Designing a helical minibinder against ArdA

The antirestriction protein ArdA from Clostridium is rich in acidic residues, and the site considered here mixes carboxylates with aromatic rings, a few basic side chains and exposed loop backbone. A binder has to cover the greasy parts without stranding the polar groups beside them, which give up water when the two proteins meet. The starting design, an arginine-rich minibinder of 64 residues, faces the site with its first and third helices.

The target sequence, which may be one domain of the protein, is: MFEIYIYNLGTYNTIYTSVTNLDELEDEIFKATNHGMNDYEVGILDYPYDFKVNDLHTLFKIAEDYQTRIEDVGALLHCFSDNEVIEILEKGKFYTIVDSDNEVNAFEEYANEYDIIEIPPHLENYIDYKSMMIDWQHNGLAVEHIGNGQYLIVDTW

The starting binder is: SRERRERMRIYRNLIIAALRGASPEEIEAIRRFLAAQAETDKLAQFALRRIEFIMRRKRERARQ

Structure prediction before any mutation:
């Protein structure tokens, strides 16, 4: 549940409320703006997730249009532009959130868990995952920190 | 590997079909296929999660 304010630019009154989705946001705006007759501003006071977004309407609209979990859209918007997120979602691109202490460890977990790399067993202990991650990032893998020991990995291949 | 890229392509196309208006019967067939693949394929697990959420959202909208 997002805690928000809606500032009515016509009356200079502020409404404090909570919303979870696009319909709730639009309903609260309608009520706060004298049935939509006034201009307004929306600000986010508290997040139920560890990401930050610039615009709550954009978050909810993308989540609704692409039928995607709000937490997934929020993590993507934290790291990418609106248009990049739309492309990721509408093209069905793979993404995952990995709990890890650092970027290289997150990549290592992703590479091993998804069987992305094929390494002979006798060579596994010699792998330079940092160099491998950099090579993959140059070829379209995104590895992005989203806070609280979490990394977003997007496979754009 | 080429096999992995081919599976990624197939699963992405199934997600796209579900987003673009596959019938409820088609989406259910997609879900069953992905569920079988997801027993051994993490890429299919991702695609299945996407499909199941899409199904839930479409069902919720149909009640409105």
């Amino acid at each position: 549940m997002f805690e928000i304010y809606i500032y009515n630019l016509g009356t200079y009154n502020t409404i404090y409320t909570s919303v979870t989705n696009l319909d709730e946001l639009e309903d609260e705006i309608f009520k706060a703006t004298n049935h939509g007759m006034n201009d307004y501003e929306v600000g986010i006071l508290d997040y139920p997730y560890d990401f930050k977004v610039n615009d709550l309407h954009t978050l909810f609209k993308i989540a609704e249009d692409y039928q995607t979990r709000i937490e997934d859209v929020g993590a993507l918007l934290h790291c990418f532009s609106d248009n990049e997120v739309i492309e990721i979602l509408e093209k069905g691109k793979f993404y995952t959130i990995v709990d890890s202490d650092n970027e290289v460890n997150a990549f290592e977990e992703y590479a091993n868990e998804y069987d992305i790399i094929e390494i002979p067993p006798h060579l596994e202990n010699y792998i330079d995952y940092k160099s491998m991650m950099i090579d993959w990032q140059h070829n379209g893998l995104a590895v992005e920190h989203i806070g609280n020991g979490q990394y977003l990995i997007v496979d754009t291949w | 590997s080429r096999e992995r890229r081919e599976r990624m392509r197939i699963y992405r196309n199934l997600i796209i079909a579900a987003l673009r208006g596959a019938s409820p019967e088609e989406i259910e067939a997609i879900r069953r296929f992905l569920a079988a693949q997801a027993e051994t394929d993490k890429l299919a697990q991702f695609a299945l999660r996407r499909i199941e959420f899409i199904m839930r959202r479409k069902r919720e909208r149909a009640r409105q």

Nothing here is measured in a laboratory, and every structure and effect on binding is a computational prediction. Each variant is made from the baseline, meaning the best design so far, and compared with it.

What happens with F to D at position 53, in the binder's third helix, where the ring lies against the target's Q67, T68 and R69? The change is predicted to impair binding, so the starting design remains the baseline. The aspartate keeps contact with R69 but gives up Q67 and T68, and it sits near the target's D72. Lost ring contact and repulsion between carboxylates probably both contribute.

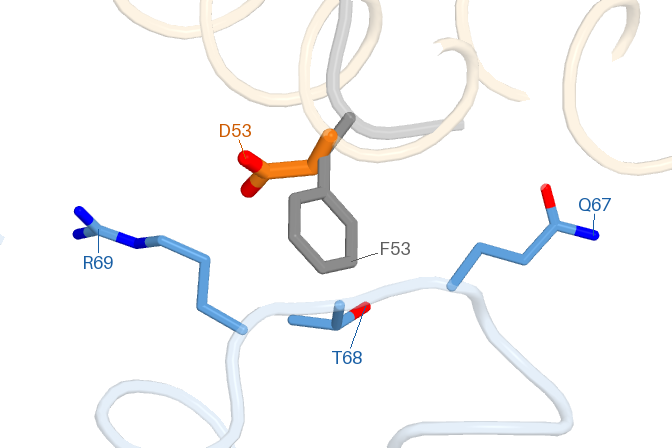
F to D at position 53 beside target residues Q67, T68 and R69, with the old side chain in gray, the new one in orange and the target's residues in blue. These views use one predicted model apiece and draw its polar contacts as dashes; the text counts only contacts that most of the models share.

How does I to Y at position 16 fare, given that this first-helix isoleucine rests on the target's K91? It is predicted to be severely damaging and is dropped. The variant has no reliable bound arrangement, so its contacts cannot be read. One possibility is that a compact aliphatic group suits the lysine's hydrocarbon stem, while a long, rigid ring does not fit.

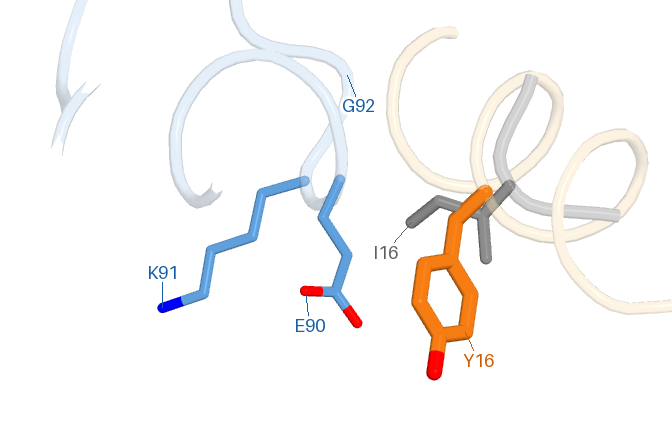
I to Y at position 16, with target residues E90, K91 and G92.

What about K to N at position 42 together with R to Y at position 49? In the third helix, K42 leans on the target's E113 and Y114, while R49 forms a salt bridge with the target's D72 and lies near the like-charged R69. The pair is predicted to impair binding greatly and is not kept. Where this variant would sit is uncertain. Removing positive charges next to acidic residues could be the cause, but the two changes cannot be judged separately.

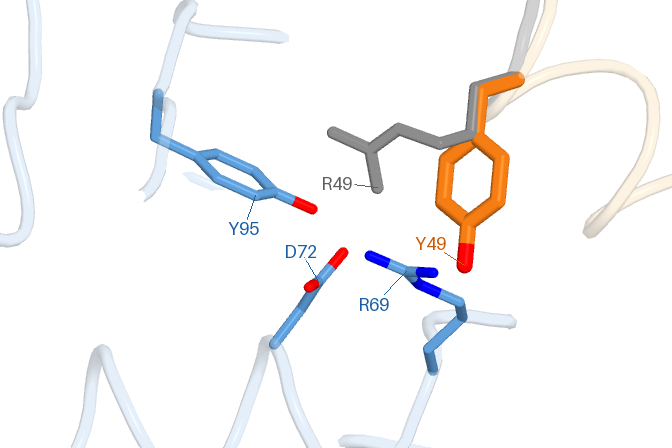
R to Y at position 49, laid onto the baseline's pose, with target residues R69, D72 and Y95.

What follows from R to V at position 5 combined with R to I at position 12? Both are in the first helix, where R5 touches the target's W157, and R12 touches G92 and hydrogen bonds to the W157 backbone. A large loss of binding is predicted, and the baseline stands. No trustworthy complex emerges. Valine and isoleucine lack arginine's reach, charge and hydrogen-bonding groups, though either change or both could be responsible.

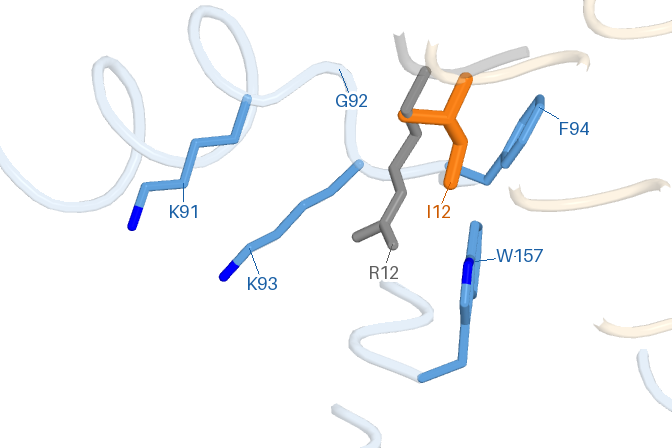
R to I at position 12, with target residues K91, G92, K93, F94 and W157.

What does L to Y at position 19 do, where the first-helix leucine meets the target's Y66? This change is predicted to be very damaging and is discarded. The model cannot place the binder with confidence. As at position 16, a tyrosine may be too bulky for a spot that a smaller aliphatic side chain occupies.

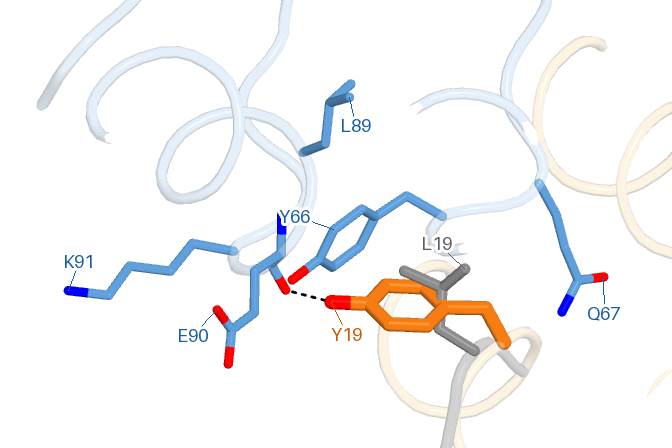
L to Y at position 19, with target residues Y66, Q67, L89, E90 and K91.

And R to Y at position 50 along with R to N at position 57, both in the third helix? R50 only brushes the target's Y66, T68, L89, G92 and Y95, whereas R57 makes a salt bridge with E64 and lies against Q67. Together the changes are predicted to impair binding severely, and neither is retained. With no dependable pose, the cause stays open: a ring might crowd position 50, or asparagine might be too short at 57.

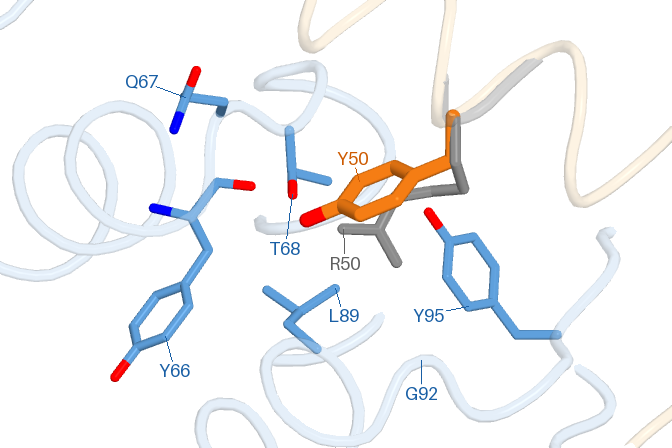
R to Y at position 50, laid onto the baseline's pose, with target residues Y66, Q67, T68, L89, G92 and Y95.

How does the design respond to L to D at position 43, a third-helix residue in contact with the target's F94? Predicted binding falls sharply, and the leucine stays. The variant finds no convincing position on the target. A likely reason is that a carboxylate pressed against a phenyl ring loses water without gaining a polar partner.

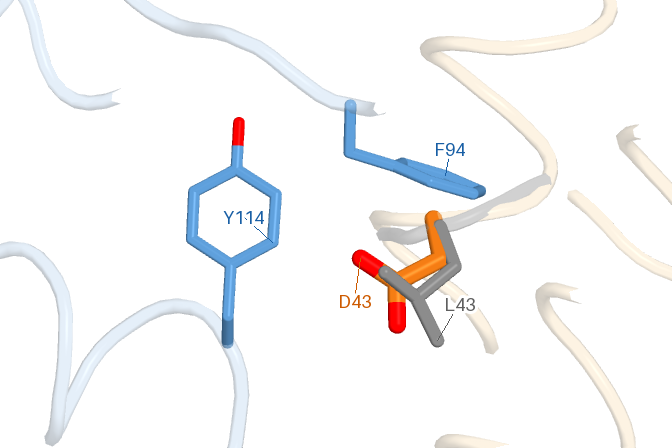
L to D at position 43, laid onto the baseline's pose, with target residues F94 and Y114.

What comes of R to Y at position 4 paired with F to D at position 53? R4, early in the first helix, touches the target's Y114, D115 and I116 and hydrogen bonds to the Y114 backbone, while F53 covers Q67, T68 and R69. The combination is predicted to improve binding, and it becomes the baseline with both changes. Y4 hydrogen bonds to the target's Y110 and D155 and nestles against I116 and W136, while D53 only grazes Q67 and R69. Elsewhere, the binder's R5 gains a salt bridge with D155, M8 reaches W157 and L19 reaches E90, but I54 leaves Q67. Since D53 alone is unfavorable, the gain most likely comes from Y4, whose ring and hydroxyl suit a patch that is both greasy and polar.

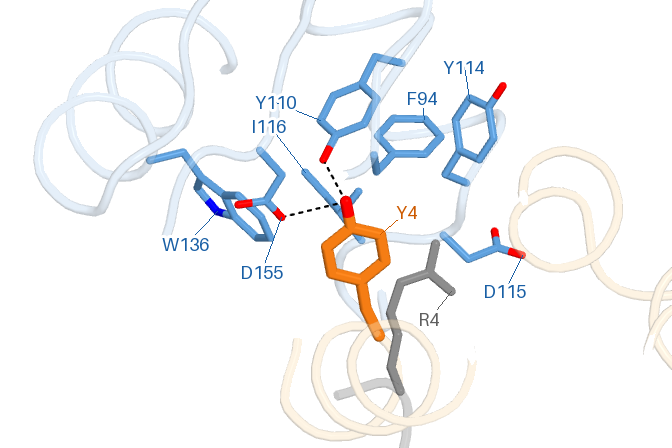
R to Y at position 4, with target residues F94, Y110, Y114, D115, I116, W136 and D155.

Where does K to Q at position 58 lead, when this third-helix lysine has no lasting contact with the target? The change is predicted to be advantageous and joins the baseline. Q58 skims the target's Q67, and the binder's I54 returns to that residue, while the R5 salt bridge with D155 and the M8 contact with W157 disappear. These small shifts do not clearly explain the gain.

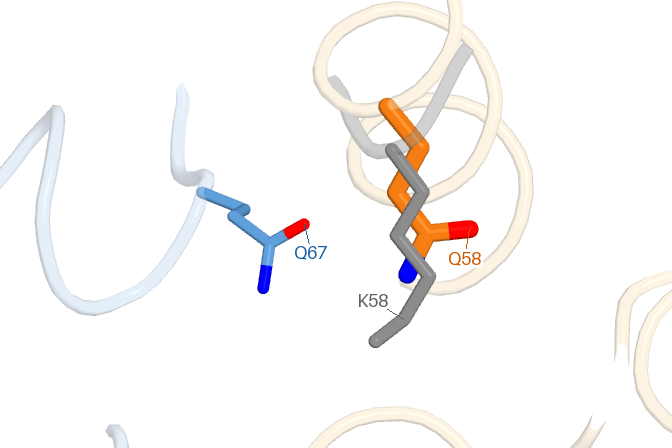
K to Q at position 58, with target residue Q67.

What is the effect of S to T at position 1 with R to Q at position 61? S1, at the binder's tip, lightly touches the target's I116, I117 and W136, and R61, in the third helix, hydrogen bonds to the E64 backbone and rests on Q67. The variant is predicted to impair binding and is set aside. T1 makes a backbone-to-backbone hydrogen bond with I116 and contacts I117, but Q61 has no steady partner. Losing arginine's reach may outweigh what threonine adds, although neither change is tried alone.

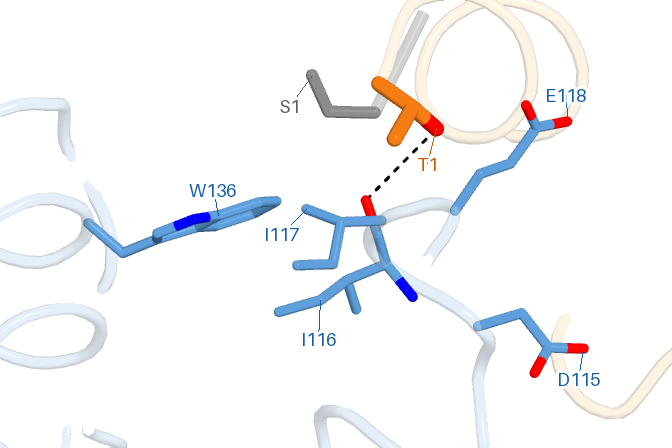
S to T at position 1, with target residues D115, I116, I117, E118 and W136.

How does R to Y at position 57 turn out, given the arginine's salt bridge with the target's E64 and its contact with Q67? It is predicted to improve binding, and Y57 is carried forward. The ring spreads across the target's A63, E64, Q67 and T68, and the hydroxyl hydrogen bonds to the T68 backbone. The binder's R5 also regains its salt bridge with D155, R50 settles against Y95, and D53 hydrogen bonds to the R69 backbone. Broad ring contact seems to be worth more here than a salt bridge, which would have to compete with water.

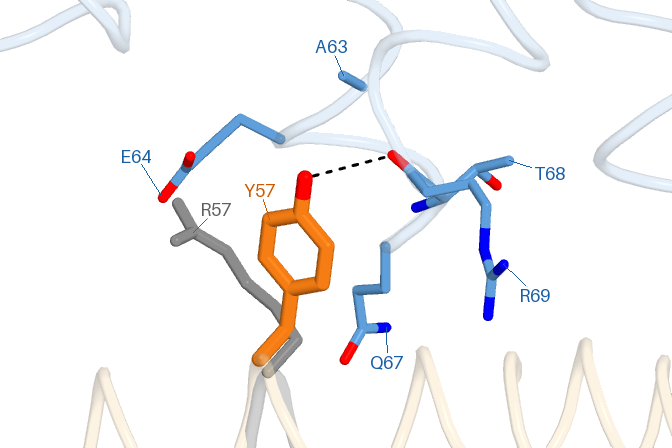
R to Y at position 57, with target residues A63, E64, Q67, T68 and R69.

What about Y to F at position 57 plus Q to N at position 58? Y57 has the ring contacts and T68 hydrogen bond just described, and Q58 only skims the target's Q67. The pair is predicted to be tolerated with no clear gain, so the baseline is unchanged. F57 covers the same residues without the hydrogen bond, while N58 and the backbone of the binder's I54 both hydrogen bond to Q67. These differences might cancel, or each might matter little.

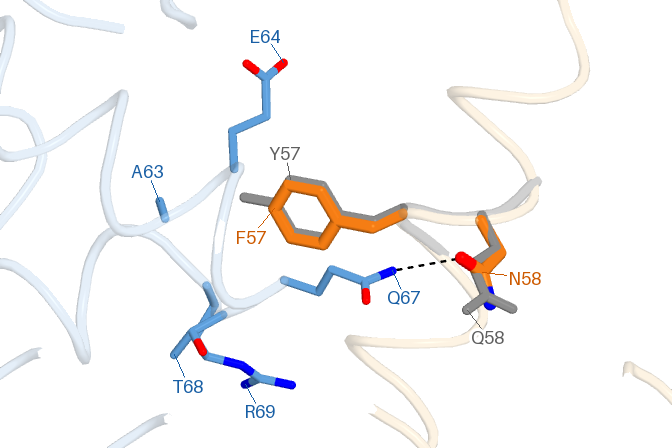
Y to F at position 57 and Q to N at position 58, with target residues A63, E64, Q67, T68 and R69.

What happens with F to A at position 46, where a third-helix ring lies across the target's K93, F94 and Y95? Predicted binding is essentially unchanged, and the baseline keeps its phenylalanine. A46 touches only F94. The ring apparently contributes less than its contacts suggest, for reasons they do not reveal.

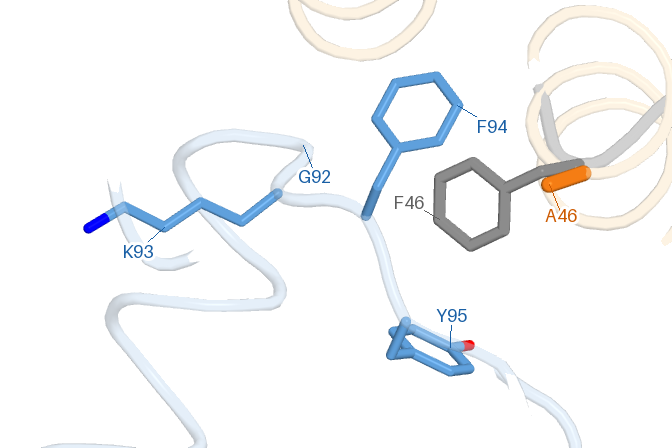
F to A at position 46, with target residues G92, K93, F94 and Y95.

How does R to K at position 9 fare, at a first-helix position with no steady hold on the target? The change is predicted to be neutral and is not adopted. K9 touches the target's W157, and the binder's Q64 gains a hydrogen bond to the target's D23. The charge is preserved, and these new contacts are probably too peripheral to matter.

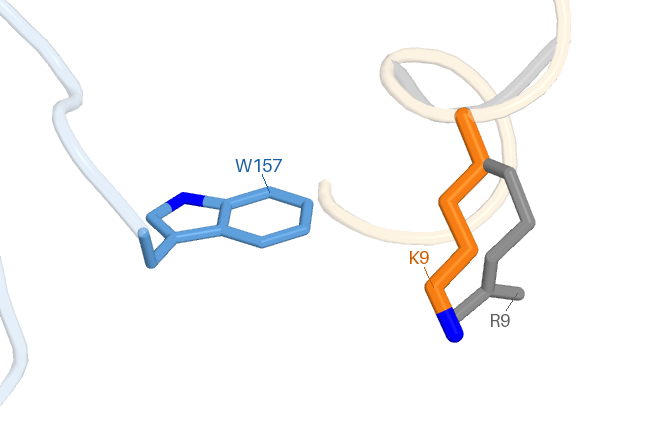
R to K at position 9, with target residue W157.

What does Y to F at position 57 do alone, where the tyrosine lies on the target's A63, E64, Q67 and T68 and hydrogen bonds to the T68 backbone? It is predicted to be tolerated, about level with the baseline, which retains Y57. F57 preserves the ring contacts and loses only the hydrogen bond. This suggests that the ring supplies the benefit and the hydroxyl is dispensable.

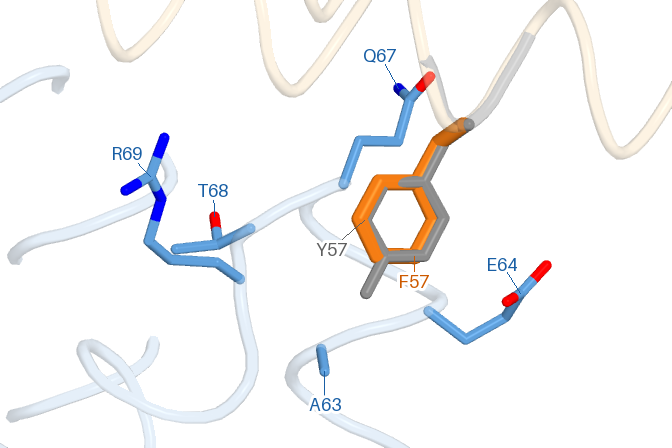
Y to F at position 57, with target residues A63, E64, Q67, T68 and R69.

What follows from R to Y at position 12, where the arginine now touches the target's G92 and K93 and hydrogen bonds to the W157 backbone? The change is predicted to be strongly damaging and is rejected. Y12 touches G92, K93 and F94 and hydrogen bonds to the backbones of F94 and D155, so a shortage of contacts is not the explanation. W157 ends the modelled target chain, and arginine's charge may suit its terminal carboxylate. That would also fit the earlier variant containing isoleucine here.

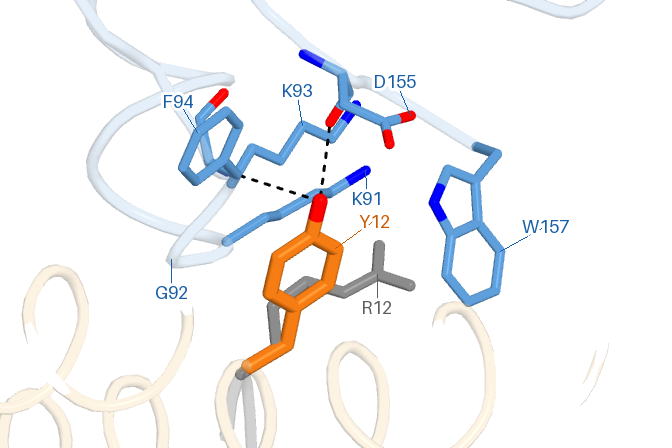
R to Y at position 12, with target residues K91, G92, K93, F94, D155 and W157.

And R to F at position 7, where the first-helix arginine hydrogen bonds to the backbone of the target's Y114? This is predicted to impair binding, and R7 stays. F7 makes no lasting contact with the target. Phenylalanine cannot donate a hydrogen bond from its side chain, and it seems to find nothing in exchange.

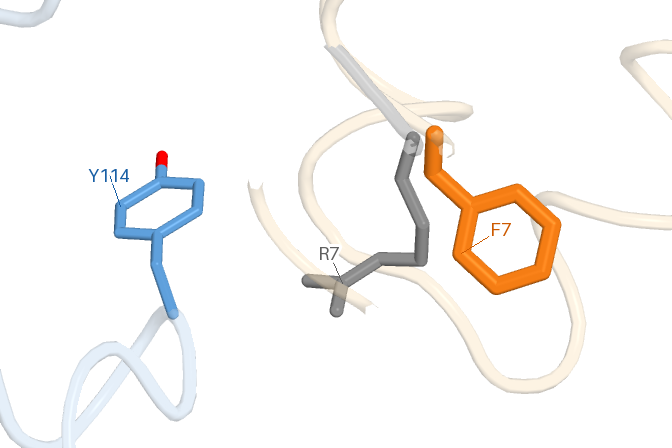
R to F at position 7, with target residue Y114.

The best design overall carries R to Y at position 4, F to D at position 53, R to Y at position 57 and K to Q at position 58. It is predicted to bind far better than the starting design, and its interface is modelled with confidence.

Its sequence is: SREYRERMRIYRNLIIAALRGASPEEIEAIRRFLAAQAETDKLAQFALRRIEDIMRYQRERARQ

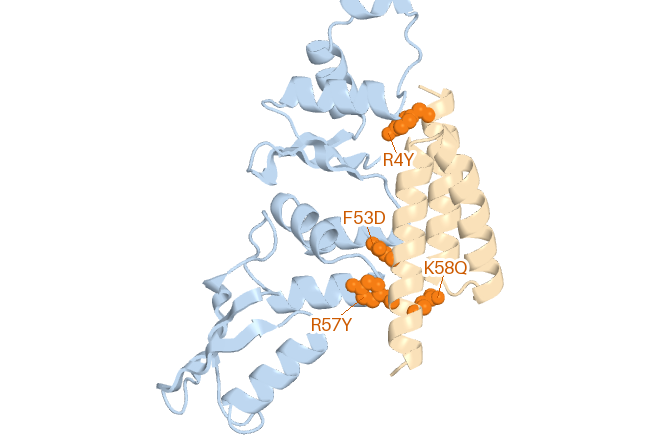
The whole final complex, with the target in pale blue, the binder in pale orange and the side chains that differ from the start as orange spheres.

What, then, does this target want from a binder? The predictions favor an aromatic residue toward each end of the interface: tyrosine at binder position 4, among the target's Y110, I116, W136 and D155, and tyrosine or phenylalanine at 57, over A63, E64, Q67 and T68. In between, they favor aliphatic side chains at 16, 19 and 43, facing K91, Y66 and F94, and arginine at 7 and 12, where it reaches the target's backbone. Glutamine is preferred to lysine at 58.

The binder's R5, K42, R49, R50 and R61 seem worth keeping, though each is changed only as part of a pair. Position 46 accepts alanine and position 9 accepts lysine. D53 forms a salt bridge with the target's R69 in the final model, but it is never shown to help by itself. The predictions argue against tyrosine at 12, 16 or 19, phenylalanine at 7, and a carboxylate at 43 against the target's F94.